# A nanobody against the strand edge of a peroxiredoxin

The surface covered on this target, a glutathione-dependent peroxiredoxin from Alphaproteobacteria, centred on a strand running from leucine to histidine. Around it lay an N-terminal loop, two acidic side chains and parts of two helices. The binder was a 121-residue nanobody.

Target: MTISLGDTLPSVTLFTKNENEVQKFDLSKWSLNKKVVFFFVPGAFTQTCSKQHLPGFVSKRDEFAKKGVDAVACISVNDPHVMLAWGHQSGAIGKIEMLSDPKAEFATALGTVKDFGQPLGIRSKRCGFVTEGGLITYLHIEEPGELSGSSAIEMLAALSC

Starting binder: QVQLVESGGGLVQAGDSLRLSCAASGLTSSLDIMGWFRQAPGREREFVASIKLKSGTTYGTDSVKGRFAISRDNAKNTMYLQMNSLKPEDTAVYYCAAFEAVGKYRLKVYWGQGTQVTVSS

Here is the predicted structure of the unmutated complex.
């Protein structure tokens, strides 16, 4: 079943990493008092994700804050070590929450999980969504090869209306 | 245009009940969800409960589960939040919110002015 507008975030555990340790991240509790922009990428360090998708949110982070966005989170099935390293390479640390969904539990709960087979494995489709206290108020799941409604530009424009 | 007016707030003691009302006007068939948020002094606004208008499906945050119930009277275009077993930590300004579908991908939110609930020990 695919998540839709007006649903609340599923209760799943994501992971993050600081300099010292991997930590559990309770997404639903963390989001209860926040307006959050989320984007899911198929994979850290891959071409579109690293050249366009994540950099768009990094460069526009302050513009999201001006629209009342409390946080921006990037989610991928890559493990927390990979997500931290990618966050450092991309200039995202301190600006974008770099979250790991290593068993694709969140992607599965959203209905965006996809088996890319070898050599990529189980991943998530590219998507973007916004929540108000965990209630989904914007949702765009990309068709393969597309970067449109989940891009920083498109999501920022949607928040301005 | 959608307009929301909250009422029913006040000063009560711990253990008491209150029922908040949200009178809505300007509603259209594109209005999908209504809900309640609250903001305590010095804290950020947080989600309390919501209801999908077509299905009647409700959501509620864990801290109020079993104590608060959201409902709607379709005939009067009024949404309610029944608050039982109130605690001092429930003290906040309570905001009604309505969410209107805009195209396929987005909900536009409308906020009420808020109503104060104060729970003394």
């Amino acid at each position: 079943m695919t998540i839709s507008l007006g649903d609340t975030l599923p209760s799943v555990t994501l992971f993050t990493k600081n300099e010292n340790e991997v930590q559990k991240f309770d997404l639903s509790k963390w989001s209860l008092n926040k307006k959050v922009v989320f984007f899911f990428v198929p994979g850290a360090f891959t071409q579109t994700c690293s050249k366009q998708h994540l950099p768009g949110f990094v460069s526009k982070r302050d513009e999201f804050a001006k629209k009342g966005v409390d946080a921006v989170a990037c989610i991928s099935v890559n493990d927390p070590h990979v997500m931290l390293a990618w966050g450092h390479q991309s200039g995202a640390i301190g600006k974008i929450e770099m979250l790991s969904d290593p068993k694709a539990e969140f992607a599965t709960a959203l209905g965006t999980v996809k088996d890319f087979g070898q050599p990529l494995g189980i991943r998530s489709k590219r998507c973007g969504f916004v929540t108000e206290g965990g209630l989904i108020t914007y949702l765009h799941i990309e068709e393969p090869g597309e970067l449109s409604g989940s891009s920083a530009i498109e999501m920022l424009a949607a928040l301005s209306c | 245009q959608v307009q929301l007016v909250e009422s029913g707030g006040g000063l009560v003691q711990a253990g008491d009940s209150l029922r908040l009302s949200c009178a809505a006007s300007g509603l259209t068939s594109s209005l999908d969800i209504m809900g309640w948020f609250r903001q305590a002094p010095g804290r950020e606004r947080e989600f309390v409960a919501s209801i999908k208008l077509k299905s009647g499906t409700t959501y509620g945050t864990d801290s109020v589960k079993g104590r608060f119930a959201i409902s709607r009277d379709n005939a009067k275009n009024t949404m309610y939040l029944q608050m039982n077993s109130l605690k001092p930590e429930d003290t906040a300004v309570y905001y009604c919110a309505a969410f209107e579908a805009v195209g396929k991908y987005r909900l536009k939110v409308y906020w009420g002015q808020g109503t104060q609930v104060t729970v003394s020990s």

Numbering is sequential along each chain and follows no antibody scheme. All structures, and all gains or losses of affinity, were computational estimates rather than measurements. At each step, a script changed the incumbent, the best design so far.

Initially, the binder's CDR3 formed backbone hydrogen bonds with target T137 and L139. CDR1 and CDR2 met the target loop from G6 to T8, while framework F47 lay against target T8, L32 and G133.

## Step 1: Y to H at position 105

Against the incumbent, the histidine variant lost on predicted affinity. In CDR3, Y105 had rested against target Y138 and H140. Histidine kept H140 and added a second hydrogen bond to the target's L139 backbone, but lost Y138. The smaller ring may have sacrificed more in packing than the bond repaid.

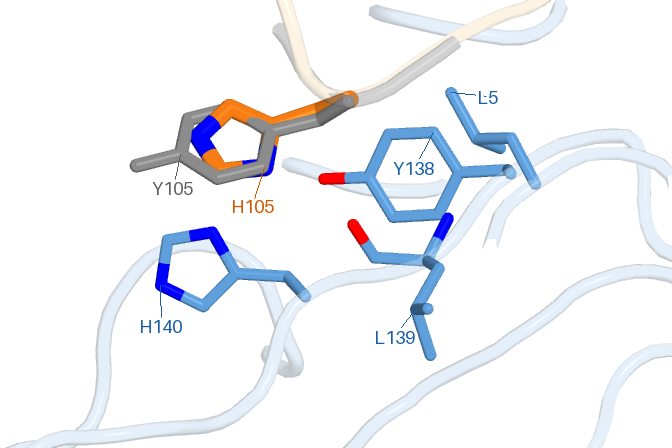
Y to H at position 105, with the old side chain gray, the new one orange, and target L5, Y138, L139 and H140 blue. Dashes in these pictures mark polar contacts in a single prediction; a bond that most other predictions lack is treated as absent in the text.

## Step 2: I to S at position 33, Y to V at 59, Y to V at 105

With these changes, the modelled binder appeared to bind far less tightly, and it could not be placed reliably. Binder I33 in CDR1 had covered target G6, and Y59 in CDR2 had hydrogen-bonded to target D7. Shrinking side chains in all three loops probably removed too much support.

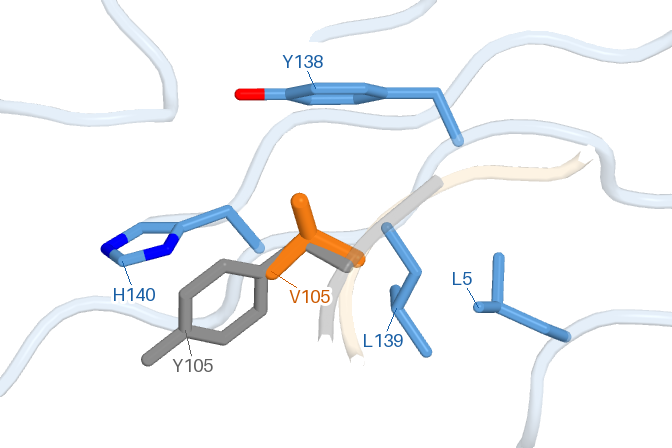
Y to V at position 105, with target Y138, L139 and H140.

## Step 3: K to Y at position 52, Y to N at 59, Y to L at 105

This binder was predicted to bind far more weakly than the incumbent. In CDR2, Y52 replaced lysine's salt bridge to target D7 with hydrogen bonds to D7 and the L5 backbone. Binder N59 found no steady partner, although L105 still touched target Y138. A poorer hold on D7 was one plausible cause.

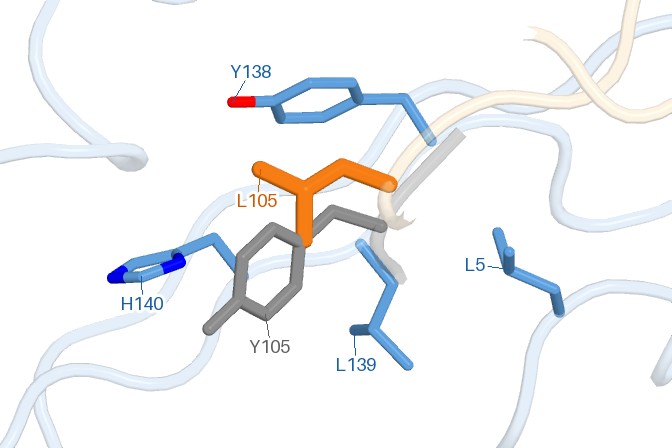
Y to L at position 105, with target Y138, L139 and H140.

## Step 4: Y to H at position 105, K to R at 108, V to R at 109

This CDR3 variant won on predicted affinity and became the incumbent, carrying all three changes forward. Where valine had made no lasting contact, R109 formed a salt bridge with target E132. Binder H105 touched target Y138 and H140 and bonded twice to L139, while position 108 still had no steady partner.

Since histidine alone had hurt, arginine's long reach to an acid was the likeliest benefit, though no variant isolated it.

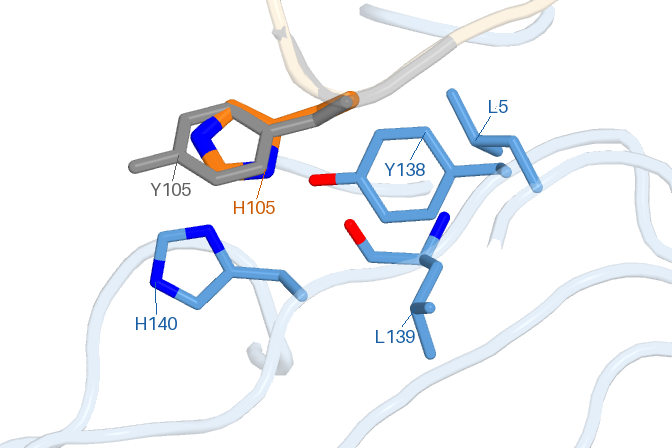
Y to H at position 105, with target Y138, L139 and H140.

## Step 5: R to M at position 106, L to R at 107, R to N at 109

With these CDR3 changes, predicted binding was far weaker, and no dependable pose emerged. Binder R106 had lain against target Y138 and C161, and L107 against target L5 and T137. Putting a charge beside nonpolar L5 while removing E132's partner could have been doubly costly.

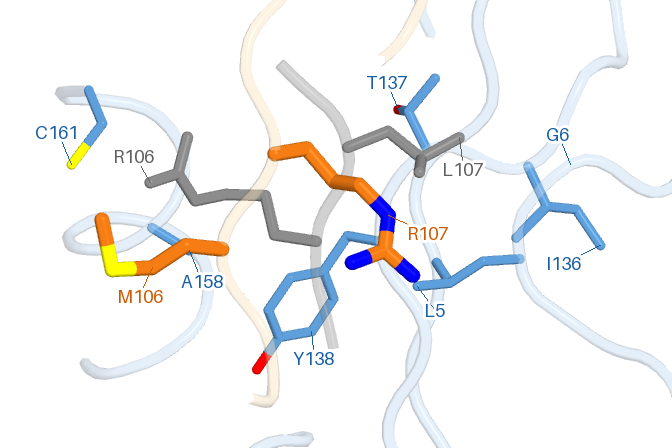
R to M at position 106 and L to R at 107, overlaid on the earlier pose, with target L5, T137, Y138 and C161.

## Step 6: S to T at position 50, Y to N at 59, R to S at 106

This binder was computed to bind much more weakly than the incumbent. In CDR2, T50 gained packing against target L135, while N59 bonded to target T8 instead of D7. Binder S106 only grazed the surface. Losing arginine's long contact surface and tyrosine's bond probably outweighed the gains.

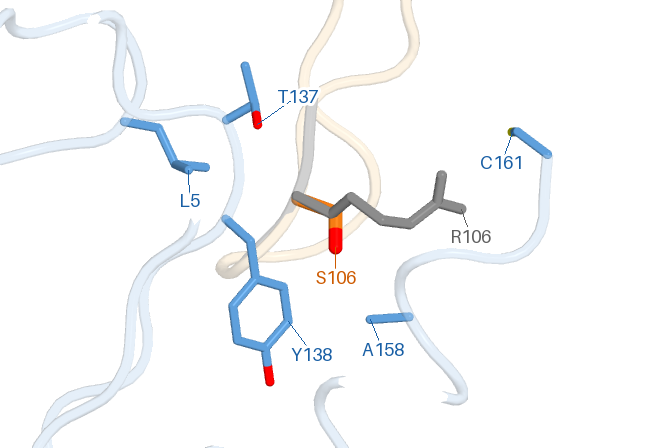
R to S at position 106, with target Y138, A158 and C161.

## Step 7: F to R at position 99

Against the incumbent, the arginine variant lost heavily on predicted affinity, and its placement was uncertain. In CDR3, F99 had covered target L135 and T137. That largely nonpolar patch presumably offered little compensation for stripping water from a charged group.

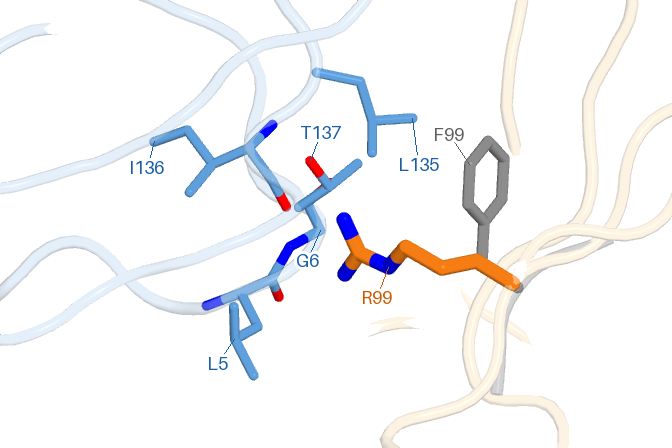
F to R at position 99, overlaid on the earlier pose, with target L135 and T137.

## Step 8: F to M at position 99

With methionine, the modelled binder appeared to bind far less tightly. M99 kept target L135 but lost T137, and framework F47 lost its backbone bond to target L32. Nonpolar character alone seemed insufficient: a broad, rigid ring may have spanned the patch better than a flexible chain.

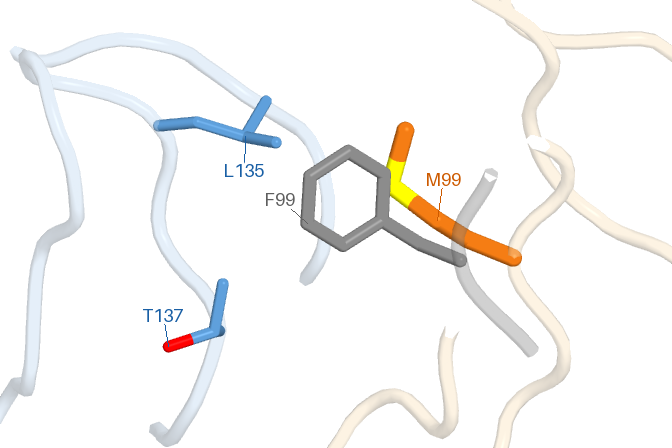
F to M at position 99, with target L135 and T137.

## Step 9: I to G at position 33, R to T at 106, L to T at 107

This binder was expected to bind far more weakly, and the complex could not be modelled with confidence. The changes cut back side chains that had touched target G6, Y138 and L5, respectively, suggesting a cumulative loss of packing.

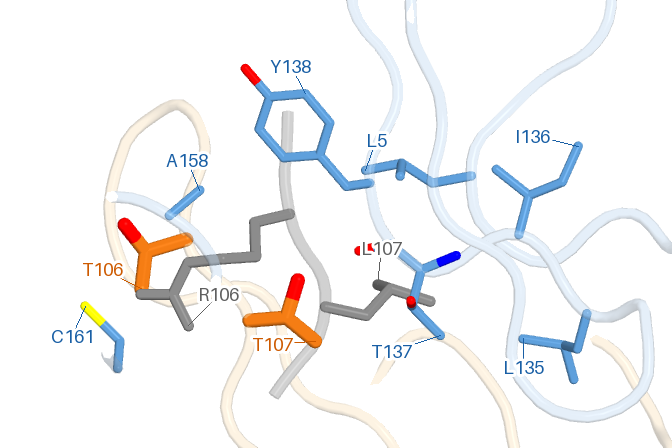
R to T at position 106 and L to T at 107, overlaid on the earlier pose, with target L5, T137 and Y138.

## Step 10: S to P at position 50

The proline variant lost to the incumbent by a wide margin in predicted affinity. Like serine, it merely brushed target T8 and L135, but nearby binder F47 lost its T8 contact and its backbone bond to target L32. Proline, which restricts the backbone and lacks an amide hydrogen, may have disturbed the adjoining framework.

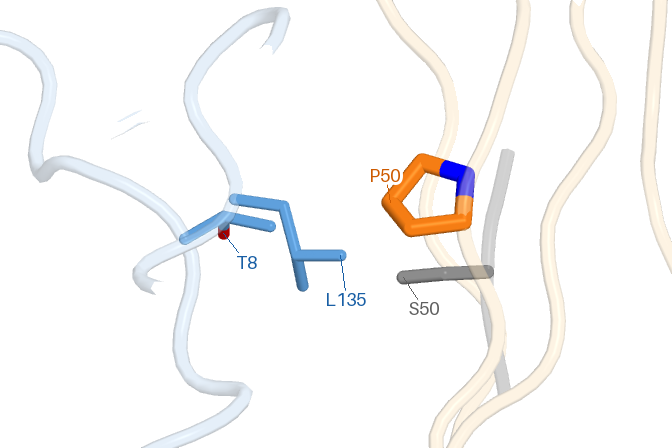
S to P at position 50, with target T8 and L135.

## Step 11: L to F at position 107

With phenylalanine, the binder was predicted to bind far less tightly. F107 kept target L5 and T137 and reached G6. Elsewhere, however, binder F47 and Y59 lost their respective bonds to target L32 and D7 and found other partners. The larger ring seemingly fitted at the expense of the wider interface.

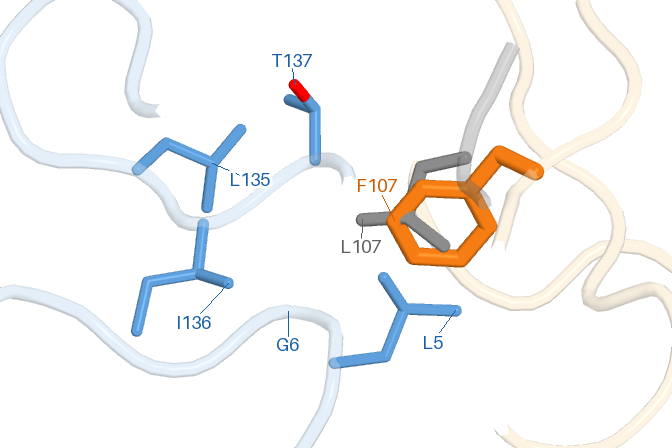
L to F at position 107, with target L5, G6 and T137.

## Step 12: I to L at position 33, S to Y at 50, F to I at 99

Computed binding was far weaker than the incumbent's, with no trustworthy pose. The changes reshaped the contact with target G6, and both added and removed a ring near target L135. Poor shape matching was plausible, but no single change could be blamed.

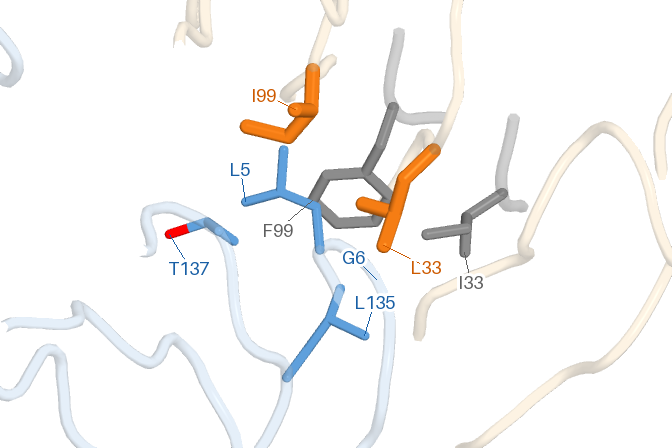
I to L at position 33 and F to I at 99, with target G6, L135 and T137.

## Step 13: I to E at position 33, F to L at 99, R to L at 109

Against the incumbent, this variant lost badly on predicted affinity and had no reliable placement. Target G6 offered glutamate no countercharge, while the leucines supplied neither a ring for target L135 nor a charge for E132. Each mismatch may have contributed.

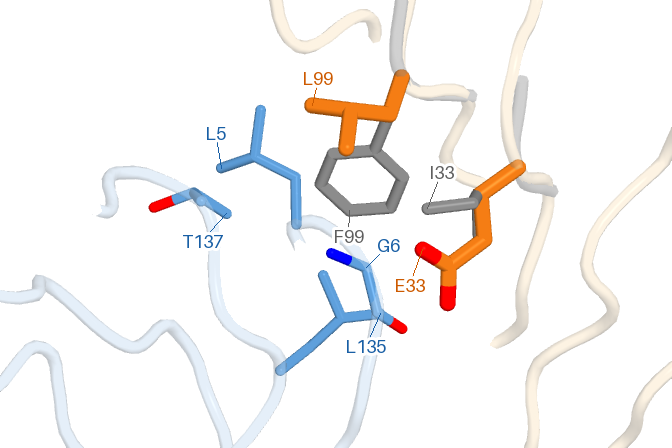
I to E at position 33 and F to L at 99, overlaid on the earlier pose, with target G6, L135 and T137.

## Step 14: S to Y at position 50, K to H at 52, H to Y at 105

With these changes, modelled binding was far weaker. Binder Y50 reached target L135 and the E132 backbone, but target D7 lost both its salt bridge from position 52 and its bond from Y59. Binder Y105 lacked histidine's extra bond to target L139, and R109 approached the similarly charged target K35. Poorer charge pairing probably contributed.

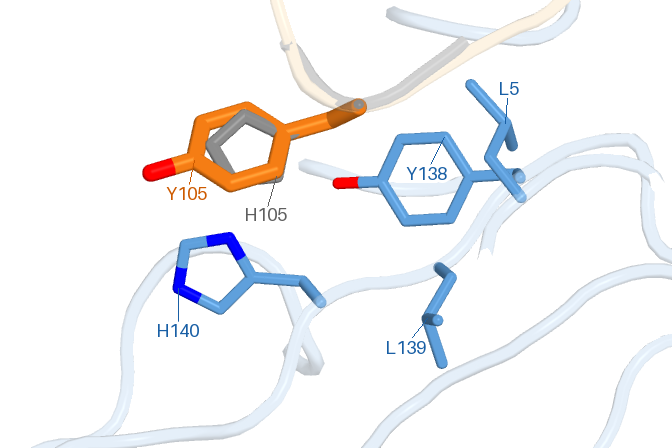
H to Y at position 105, with target Y138, L139 and H140.

## Step 15: I to G at position 33, Y to T at 59, L to I at 107

This binder was predicted to bind far more weakly, and its orientation remained unresolved. Glycine left no side chain to cover target G6, threonine was probably too short for target D7, and isoleucine's earlier branching may have hindered backbone pairing with target T137.

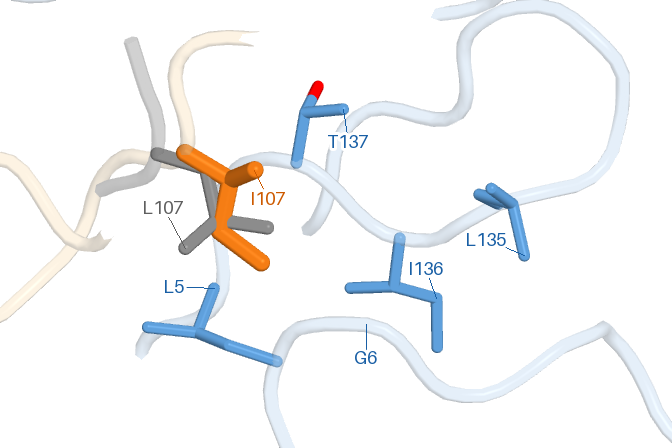
L to I at position 107, with target L5 and T137.

## Step 16: I to V at position 33

Against the incumbent, the valine variant won on predicted affinity and replaced it. V33 still rested on target G6, while binder K52 regained contact with G6 and framework E44 touched target N33. Trimming one carbon while keeping the branched shape may have let the surfaces settle closer.

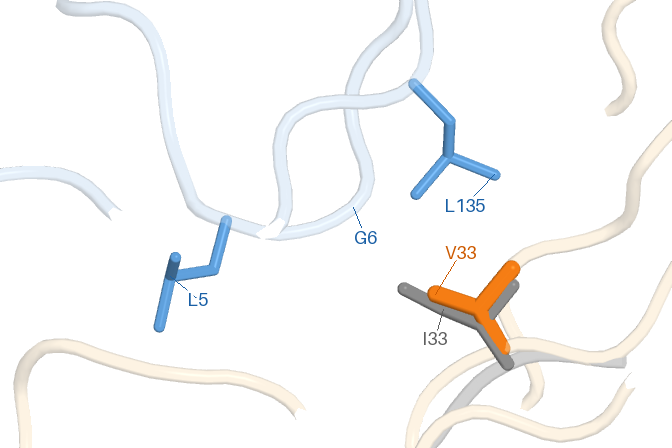
I to V at position 33, with target L5, G6 and L135.

## Step 17: L to S at position 107

With serine, the modelled binder appeared to bind far less tightly. S107 still touched target L5 but lost both packing and backbone bonding with T137. The pose shifted, and binder E44 and E46 left target N33. Leucine's bulk had probably helped hold CDR3 in register.

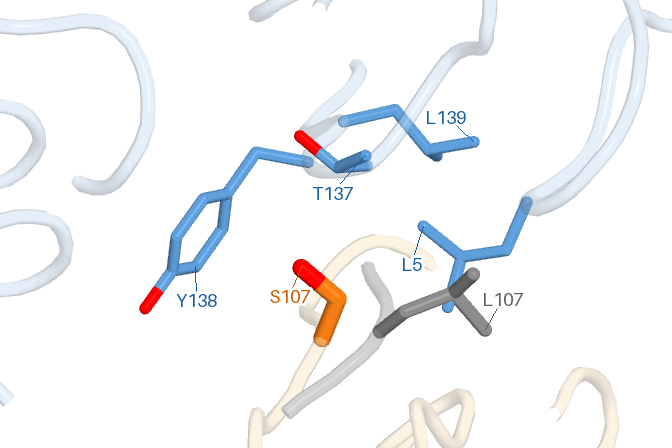
L to S at position 107, with the old binder overlaid on the new pose beside target L5, T137, Y138 and L139.

## The resulting design

The best design came from step 16 and had far better predicted affinity than the start. It carried I to V at position 33, Y to H at 105, K to R at 108 and V to R at 109, and its interface was modelled with confidence.

Final binder: QVQLVESGGGLVQAGDSLRLSCAASGLTSSLDVMGWFRQAPGREREFVASIKLKSGTTYGTDSVKGRFAISRDNAKNTMYLQMNSLKPEDTAVYYCAAFEAVGKHRLRRYWGQGTQVTVSS

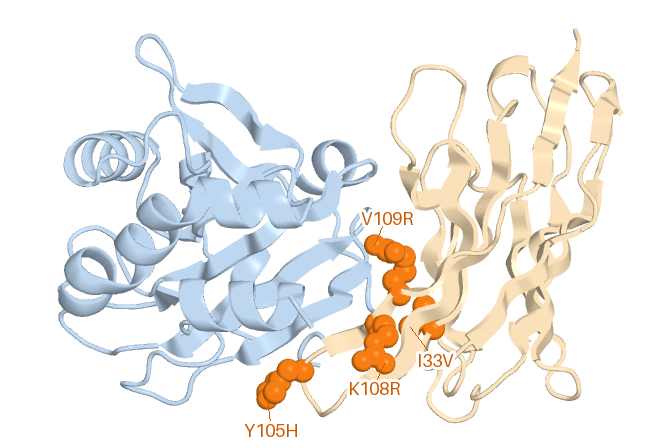
The whole final complex, with the target pale blue, the binder pale orange and side chains that differ from the start as orange spheres.

## What this target wanted

The predictions favored a CDR3 paired with the target backbone at T137 and L139, supported by an aromatic ring at binder position 99 and leucine at 107. They also favored binder K52 and Y59 facing target D7, R109 facing E132, and a long R106 along Y138, although these positions were only changed in combinations. Valine suited position 33, and small serine sufficed at 50. Binder H105 and R108 were retained without evidence that either helped alone.

The predictions disfavored charge or a flexible chain at 99, a larger ring or small polar residue at 107, and proline at 50. Variants that gained local contacts still fared poorly when they gave up bonds to target D7 or the backbone bond between binder F47 and target L32.